# A nanobody against a DJ-1 family protein

The target is a DJ-1 family protein from Bacteroidales: MNVSYLFLAPGFEEMEAIAVVDILRRGGLDVRTVSVGGGNEVTGAHQITIRADLSLEQIRPEEAECLIFPGGMPGAQHLSECEKLMTILQHHYDQERTVAAICAAPALVLSHLKTNRKLRVTCYPGFEKYLPDFEVVTDGVVVDGKMITGKGPGFAIPFGLAVLEQLRSAQVAGDVADGMLLL

The starting nanobody, numbered sequentially along its chain: QVQLVETGGGLVQAGGSLRLSCAASGSTELIKIMGWFRQAPGKEREFVATIRLSTGETYYADSVKGRFTISRDNGKNMVYLQMHSLKPEDTAIYYCAAIAFRLDRLFGRFDYWGQGTQVTVSS

Computed backbone of the complex, before any changes:
């Protein structure tokens, strides 16, 4: 059974991280939260502290189904500054496995990718300047092959459902949305 | 895409009973809620009843509570409206409607509609 990793650094966006983890776990996925840049308790941008499931040193990136990058400032900046994580991201992308990023993370994290594709993405307004080689759109959630991006915390739920739909099916995502009373 | 077909309408005397059926086809695995609406001549379409297919939970308009029962048969992709104690004011075209999961439309709306079946209650 493949594992997915969601990365937490100090200053992460709590709504984005928790909504995605909650939704994917409702869909039956094995999702682990991973601390980046410190101890195993990570404080978000709005002062909610959570204990990550793993540290970065404990993951098995070759076995990962999906890598998930929440936004938040300075959380997304800290993720982008972790060279080990950016190397893991590049290898994961090169193997055509799913990458998901939301809010500031599409701009700050995905700008590190070396790719010959002009990927279609969204990001938090004002961050487009970090993505000169991408097609940046204003949609709330964008799926371009195995790259899934979300605009910001108001889109955390449909972003999580888009990841679930990609990794499983529209039926699984629909069943989760139904149980969450989103319909 | 989802298609809905109503059957069972007709003419009935006041105090009588009628059962409407709605058959769903197409991407039925995405349908999560089905319901019935009605529209009398010159009036706006009004809600009658809904059922959540996963749980069987139902909700009714006040005007039909105790007289109408919505039910489902998930194995046949069917929803029914059993109507008892019919009144002339129940005369309307009855529409089956469905909410299906769509990633681009949270807080779902009834996007799929049948063509309707006429129910006429004579006094």
């Amino acid at each position: 059974m493949n594992v997915s990793y969601l990365f937490l650094a100090p200053g992460f966006e709590e709504m984005e991280a928790i909504a995605v983890v909650d939704i994917l776990r409702r869909g039956g996925l094995d999702v682990r939260t991973v601390s980046v840049g410190g101890g195993n308790e990570v404080t978000g941008a709005h002062q909610i502290t959570i204990r990550a499931d793993l540290s970065l040193e404990q993951i098995r990136p070759e076995e990962a189904e999906c890598l998930i990058f929440p936004g938040g400032m300075p959380g997304a900046q800290h993720l982008s500054e972790c060279e080990k994580l950016m190397t893991i991201l590049q290898h994961h992308y090169d193997q055509e496995r799913t990458v998901a990023a939301i809010c500031a993370a599409p701009a700050l994290v995905l700008s590190h990718l070396k790719t010959n594709r002009k990927l279609r993405v969204t990001c938090y307004p004002g961050f487009e300047k970090y993505l000169p080689d991408f097609e940046v759109v204003t949609d709330g959630v964008v799926v371009d092959g195995k790259m899934i991006t979300g605009k910001g915390p108001g889109f955390a739920i449909p972003f999580g459902l888009a990841v679930l739909e990609q990794l499983r099916s529209a039926q699984v995502a629909g069943d989760v949305a139904d149980g969450m009373l989103l319909l | 895409q989802v298609q809905l077909v109503e059957t069972g309408g007709g003419l009935v005397q006041a105090g009588g009973s009628l059962r409407l059926s709605c058959a769903a086809s197409g991407s039925t695995e995405l349908i999560k809620i089905m319901g019935w609406f009605r529209q009398a001549p010159g009036k706006e379409r009004e809600f009658v009843a809904t059922i959540r297919l996963s749980t069987g939970e139902t909700y009714y308009a006040d005007s039909v509570k105790g007289r109408f029962t919505i039910s489902r048969d998930n194995g046949k992709n069917m929803v029914y409206l059993q109507m008892h104690s019919l009144k002339p004011e129940d005369t309307a075209i009855y529409y089956c409607a469905a909410i299906a999961f769509r990633l681009d439309r949270l807080f779902g709306r009834f996007d799929y509609w049948g063509q309707g079946t006429q129910v006429t209650v004579s006094s």

All structures and outcomes described here are computed predictions, plausible but untested by experiment.

## Round 1: Met34Val

Met34Val, in the nanobody's CDR1, ranks about level with the starting design, which remains the parent. Neither methionine nor the shorter, branched valine keeps a lasting contact with the target, so the exchange probably has little bearing on the interface.

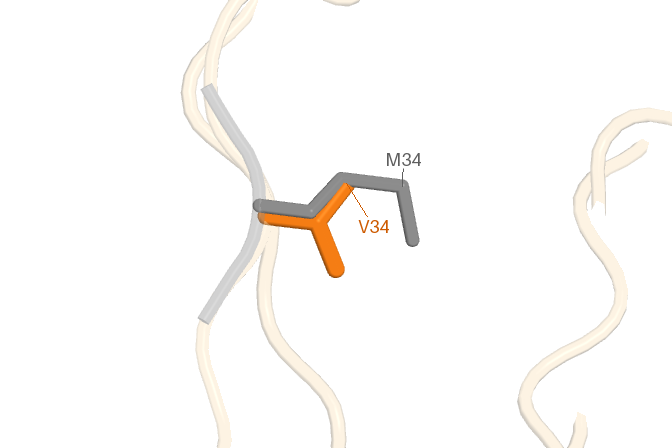
Met34Val, with the old side chain in gray and the new in orange; target residues, blue in close-ups, are too distant to appear. In every panel, a dashed line is a polar contact in that particular model; only those that persist from model to model count as bonds in the text.

## Round 2: Thr28Val

Thr28Val, also in CDR1, leaves predicted affinity essentially unchanged and is not kept. Valine preserves threonine's shape while replacing its hydroxyl with a methyl group, and neither residue engages the target consistently.

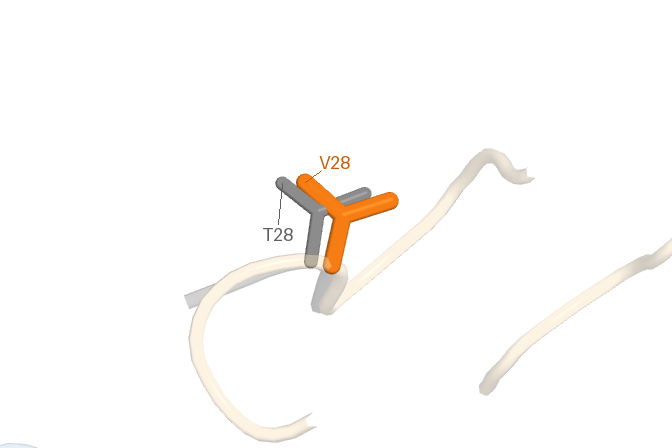
Thr28Val, with no target residue near enough to show.

## Round 3: Leu30Gln

The CDR1 mutation Leu30Gln gives a poorer predicted binder and is dropped. Leucine rests against the target's Ala170, whereas the glutamine variant cannot be placed reliably on the target. An alanine side chain offers only a methyl group, probably a poor partner for an amide that needs hydrogen bonds.

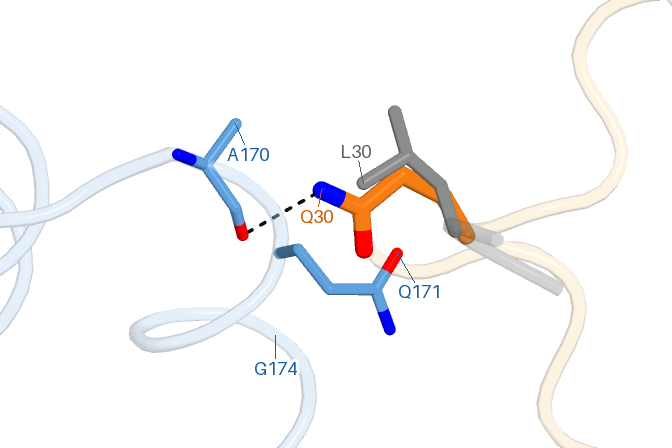
Leu30Gln beside target residues Ala170, Gln171 and Gly174.

## Round 4: Gly108Met

With Gly108Met in CDR3, predicted affinity is lower, so glycine stays. In the parent, its main chain hydrogen-bonds to that of the target's Leu182; the variant has no dependable binding geometry. Adding a side chain may obstruct this close approach or restrict the shape of the loop.

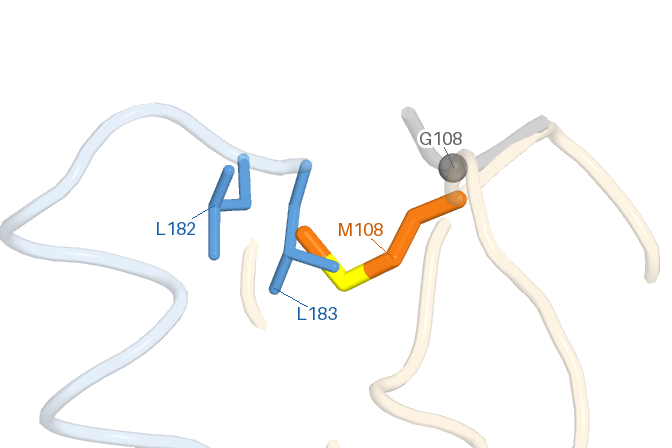
Gly108Met, laid onto the parent's pose, with target residues Leu182 and Leu183.

## Round 5: Lys32Tyr

Lys32Tyr, in CDR1, ranks higher and becomes the parent. Lysine lies against the target's Gly174, Asp178 and Leu183 and forms a salt bridge with Asp175. Tyrosine gives up the charge pairing but keeps the other contacts, packs against and hydrogen-bonds to Asp175, and makes hydrogen bonds to the target backbone at Gln171 and Asp175. Nearby, the nanobody's Leu30 gains contact with target Gln171.

Because Gly174 has no side chain, it leaves the backbone of the target helix exposed. A flat ring tipped with a hydroxyl plausibly suits this shallow patch and its polar rim.

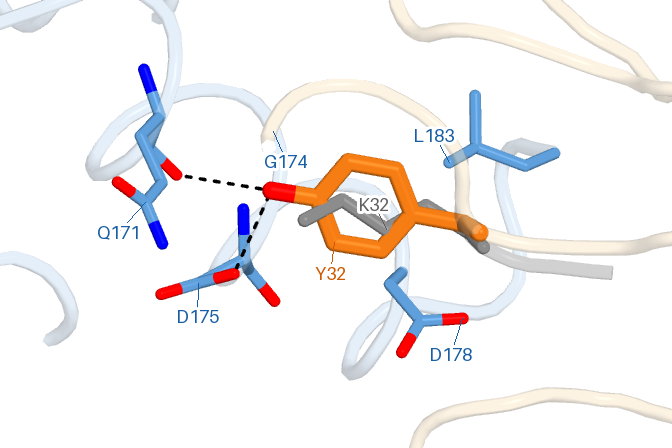
Lys32Tyr with target residues Gln171, Gly174, Asp175, Asp178 and Leu183.

## Round 6: Tyr32Asn

Tyr32Asn scores far below the parent and is discarded. Tyrosine's network around the target's Gly174 and Asp175 gives way to an uncertain placement of the nanobody. Asparagine can form hydrogen bonds, but it is probably too short to cover the same surface.

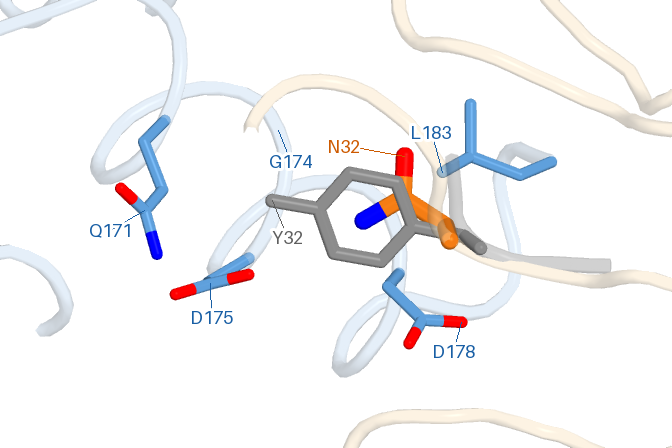
Tyr32Asn facing the target's Gln171, Gly174, Asp175, Asp178 and Leu183.

## Round 7: Tyr32Arg

The Tyr32Arg variant is expected to be a much weaker binder, and the parent stands. Arginine could in principle pair with the target's Asp175 or Asp178, both touched by tyrosine, yet no convincing complex emerges. Since lysine also ranks below tyrosine, fit appears to matter more here than complementary charge.

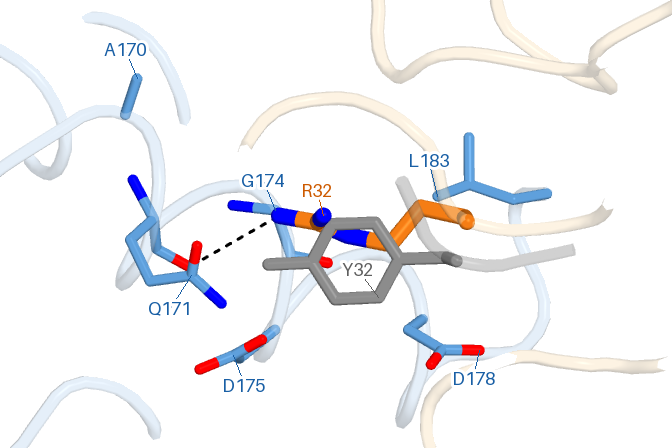
Tyr32Arg with the target's Ala170, Gln171, Gly174, Asp175, Asp178 and Leu183.

## Round 8: Phe101Tyr

Phe101Tyr, in CDR3, scores on a par with the parent and is not carried forward. Both rings cover the target's Ala173, Gly174 and Ala177. Tyrosine also reaches Ala170 and Leu183 on the target and hydrogen-bonds to its Glu165. These additions bring no evident gain, perhaps because the new bond only repays the cost of stripping water from the two polar groups.

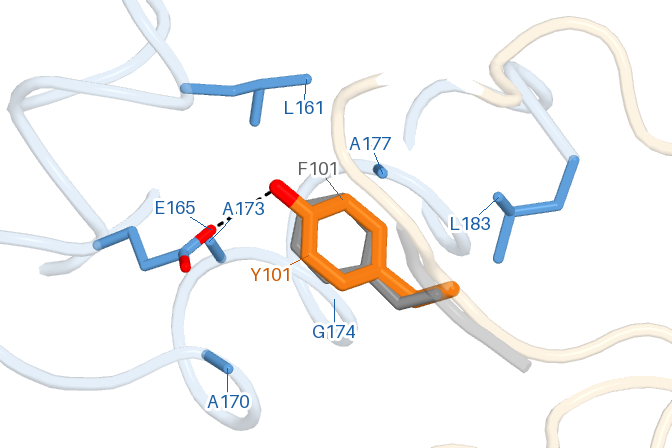
Phe101Tyr among target residues including Glu165, Ala170, Ala173, Gly174 and Ala177.

## Round 9: Gly108Glu

Predicted affinity is far lower with Gly108Glu, which is rejected. In the current parent, glycine only grazes the target's Leu182 and Leu183, and with glutamate the bound arrangement is unresolved. Such light contact does not explain so large a loss. As both a neutral and a charged replacement fare poorly, the position probably depends on glycine's small size or backbone freedom.

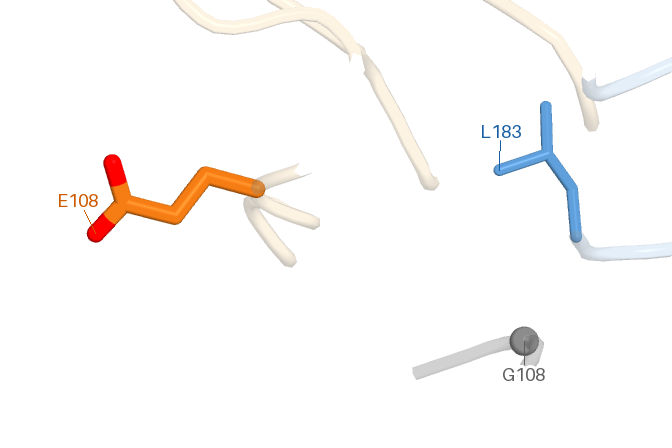
Gly108Glu, superimposed on the parent's pose, near target Leu183.

## Round 10: Glu29His

Glu29His, in CDR1, makes no appreciable difference to the ranking, so glutamate is retained. Either side chain leans on the target's Gln171, which suggests that this contact does not require a negative charge.

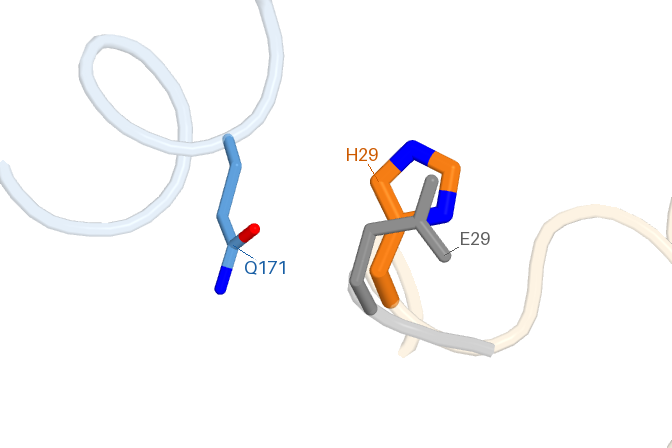
Glu29His next to target Gln171.

## Round 11: Tyr32Met

Tyr32Met yields a much poorer predicted binder and is set aside. Where tyrosine both packs and hydrogen-bonds along the target helix, the methionine variant finds no well-defined fit. A flexible hydrophobic chain seems insufficient, presumably because it supplies neither the flat face nor the hydroxyl.

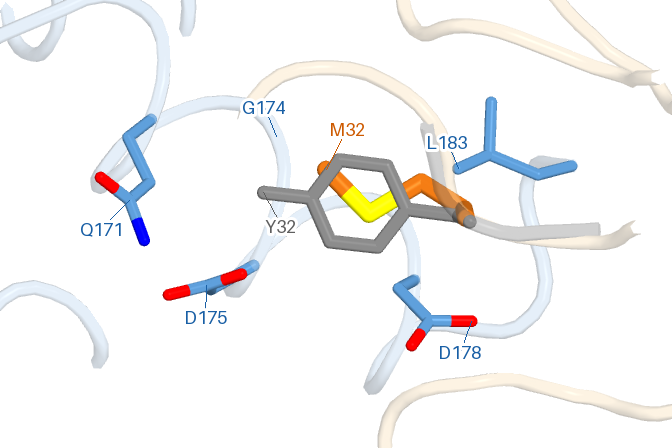
Tyr32Met alongside target residues Gln171, Gly174, Asp175, Asp178 and Leu183.

## Round 12: Arg105Asn

Arg105Asn, in CDR3, scores above the parent and is carried forward with Tyr32. Neither arginine nor asparagine holds a persistent contact with the target. The gains appear elsewhere: the nanobody's Arg52 now hydrogen-bonds to the backbone of target Leu183, and its Phe101 packs against that same residue. The effect is therefore likely indirect. Asparagine is common in tight turns and may help the loop settle beside the target's C-terminus.

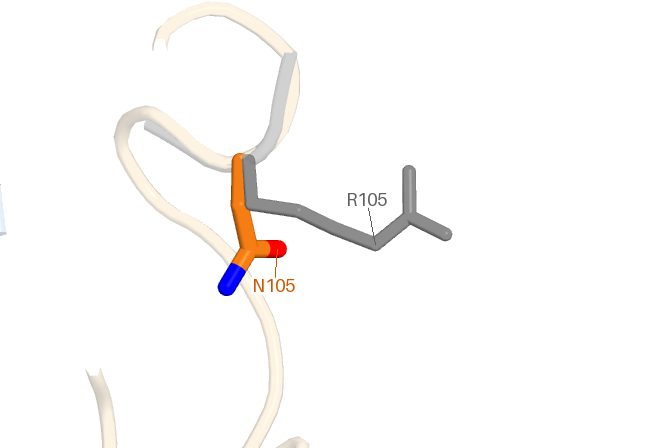
Arg105Asn, with no target residue within drawing distance.

## Round 13: Phe107Gly

Predicted affinity is higher with Phe107Gly in CDR3, and this variant becomes the parent. Phenylalanine lies against the target's Leu182 and shares a main-chain hydrogen bond with it, while glycine merely brushes that residue. The contacts thus do not account for the improvement. One possibility is that glycine relieves strain in the loop.

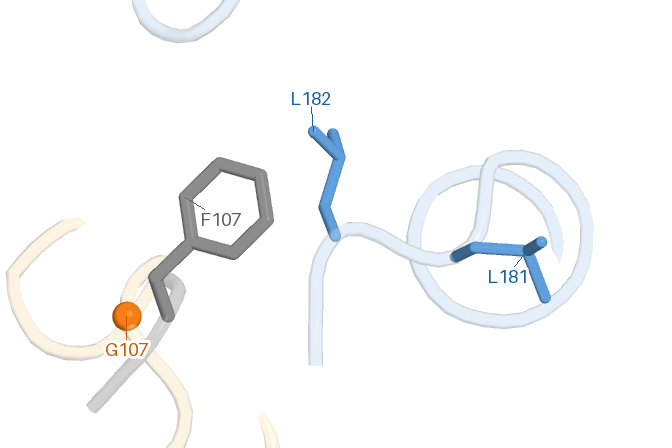
Phe107Gly near target residues Leu181 and Leu182.

## Round 14: Leu30Gly

Leu30Gly ranks lower, so leucine is kept. Leucine spans the target's Ala170 and Gln171, but glycine retains only a faint contact with Gln171. The nanobody's Tyr32 gains a hydrogen bond to that glutamine, apparently too little to compensate. Together with Leu30Gln, this suggests that the position benefits from nonpolar bulk.

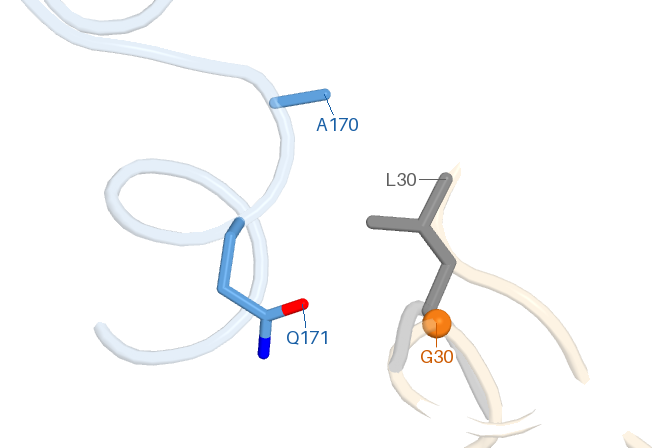
Leu30Gly opposite the target's Ala170 and Gln171.

## Round 15: Asn105Ile

With Asn105Ile, the nanobody is expected to be a far weaker binder, and the mutation is not adopted. The parent's asparagine makes only marginal contact with target Leu183, and the isoleucine variant cannot be positioned with confidence. Loop shape is a likelier cause than lost contact: isoleucine branches next to the backbone and tolerates fewer conformations than asparagine or arginine.

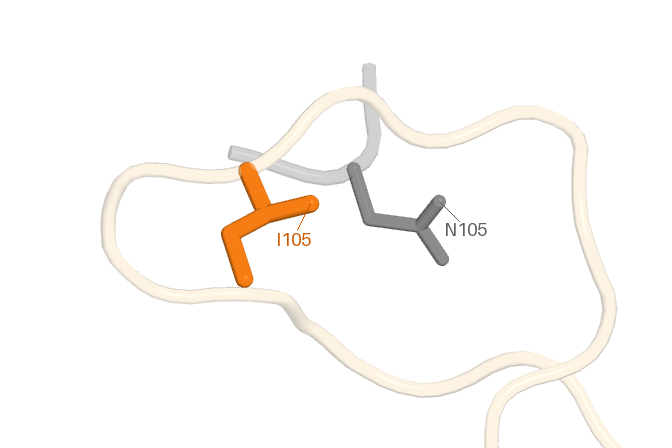
Asn105Ile, overlaid on the parent's pose, with no target residue close enough to appear.

## The resulting design

The best design overall is Lys32Tyr+Arg105Asn+Phe107Gly: QVQLVETGGGLVQAGGSLRLSCAASGSTELIYIMGWFRQAPGKEREFVATIRLSTGETYYADSVKGRFTISRDNGKNMVYLQMHSLKPEDTAIYYCAAIAFRLDNLGGRFDYWGQGTQVTVSS

It ranks far higher than the starting nanobody, and its interface is predicted with moderate confidence.

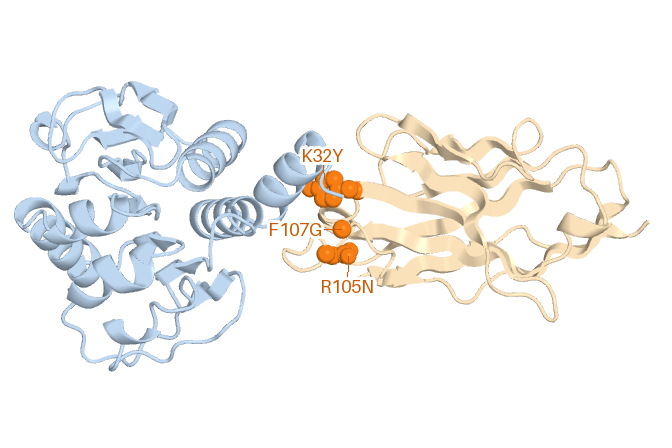
The whole complex, with the target in pale blue, the nanobody in pale orange and the side chains changed by Lys32Tyr+Arg105Asn+Phe107Gly as orange spheres.

## What this target wants from a binder

The predictions favor aromatic rings laid over the small residues of the target's last helix. Nanobody Tyr32 covers target Gly174 while hydrogen-bonding around it, and position 101 accepts phenylalanine or tyrosine over target Ala173, Gly174 and Ala177. Leucine at nanobody position 30 supplies nonpolar bulk against target Ala170 and Gln171.

In the modelled complex, the nanobody's Leu103 and Leu106 also cover a hydrophobic patch formed by target Pro158, Leu161 and Ala162. Target Asp178 takes a salt bridge from the nanobody's Arg52 and a hydrogen bond from its Ser54, while nanobody residues 32, 33, 52 and 101 converge on target Leu183. Positions 33, 52, 54, 103 and 106 are never mutated, so their roles rest on contacts alone.

In CDR3, the predictions favor asparagine at 105 and glycine at 107 and 108, probably for the loop shapes they allow. They argue against isoleucine at 105, methionine or glutamate at 108, glutamine or glycine at 30, and trading the tyrosine at 32 for a short polar, positively charged or flexible nonpolar side chain.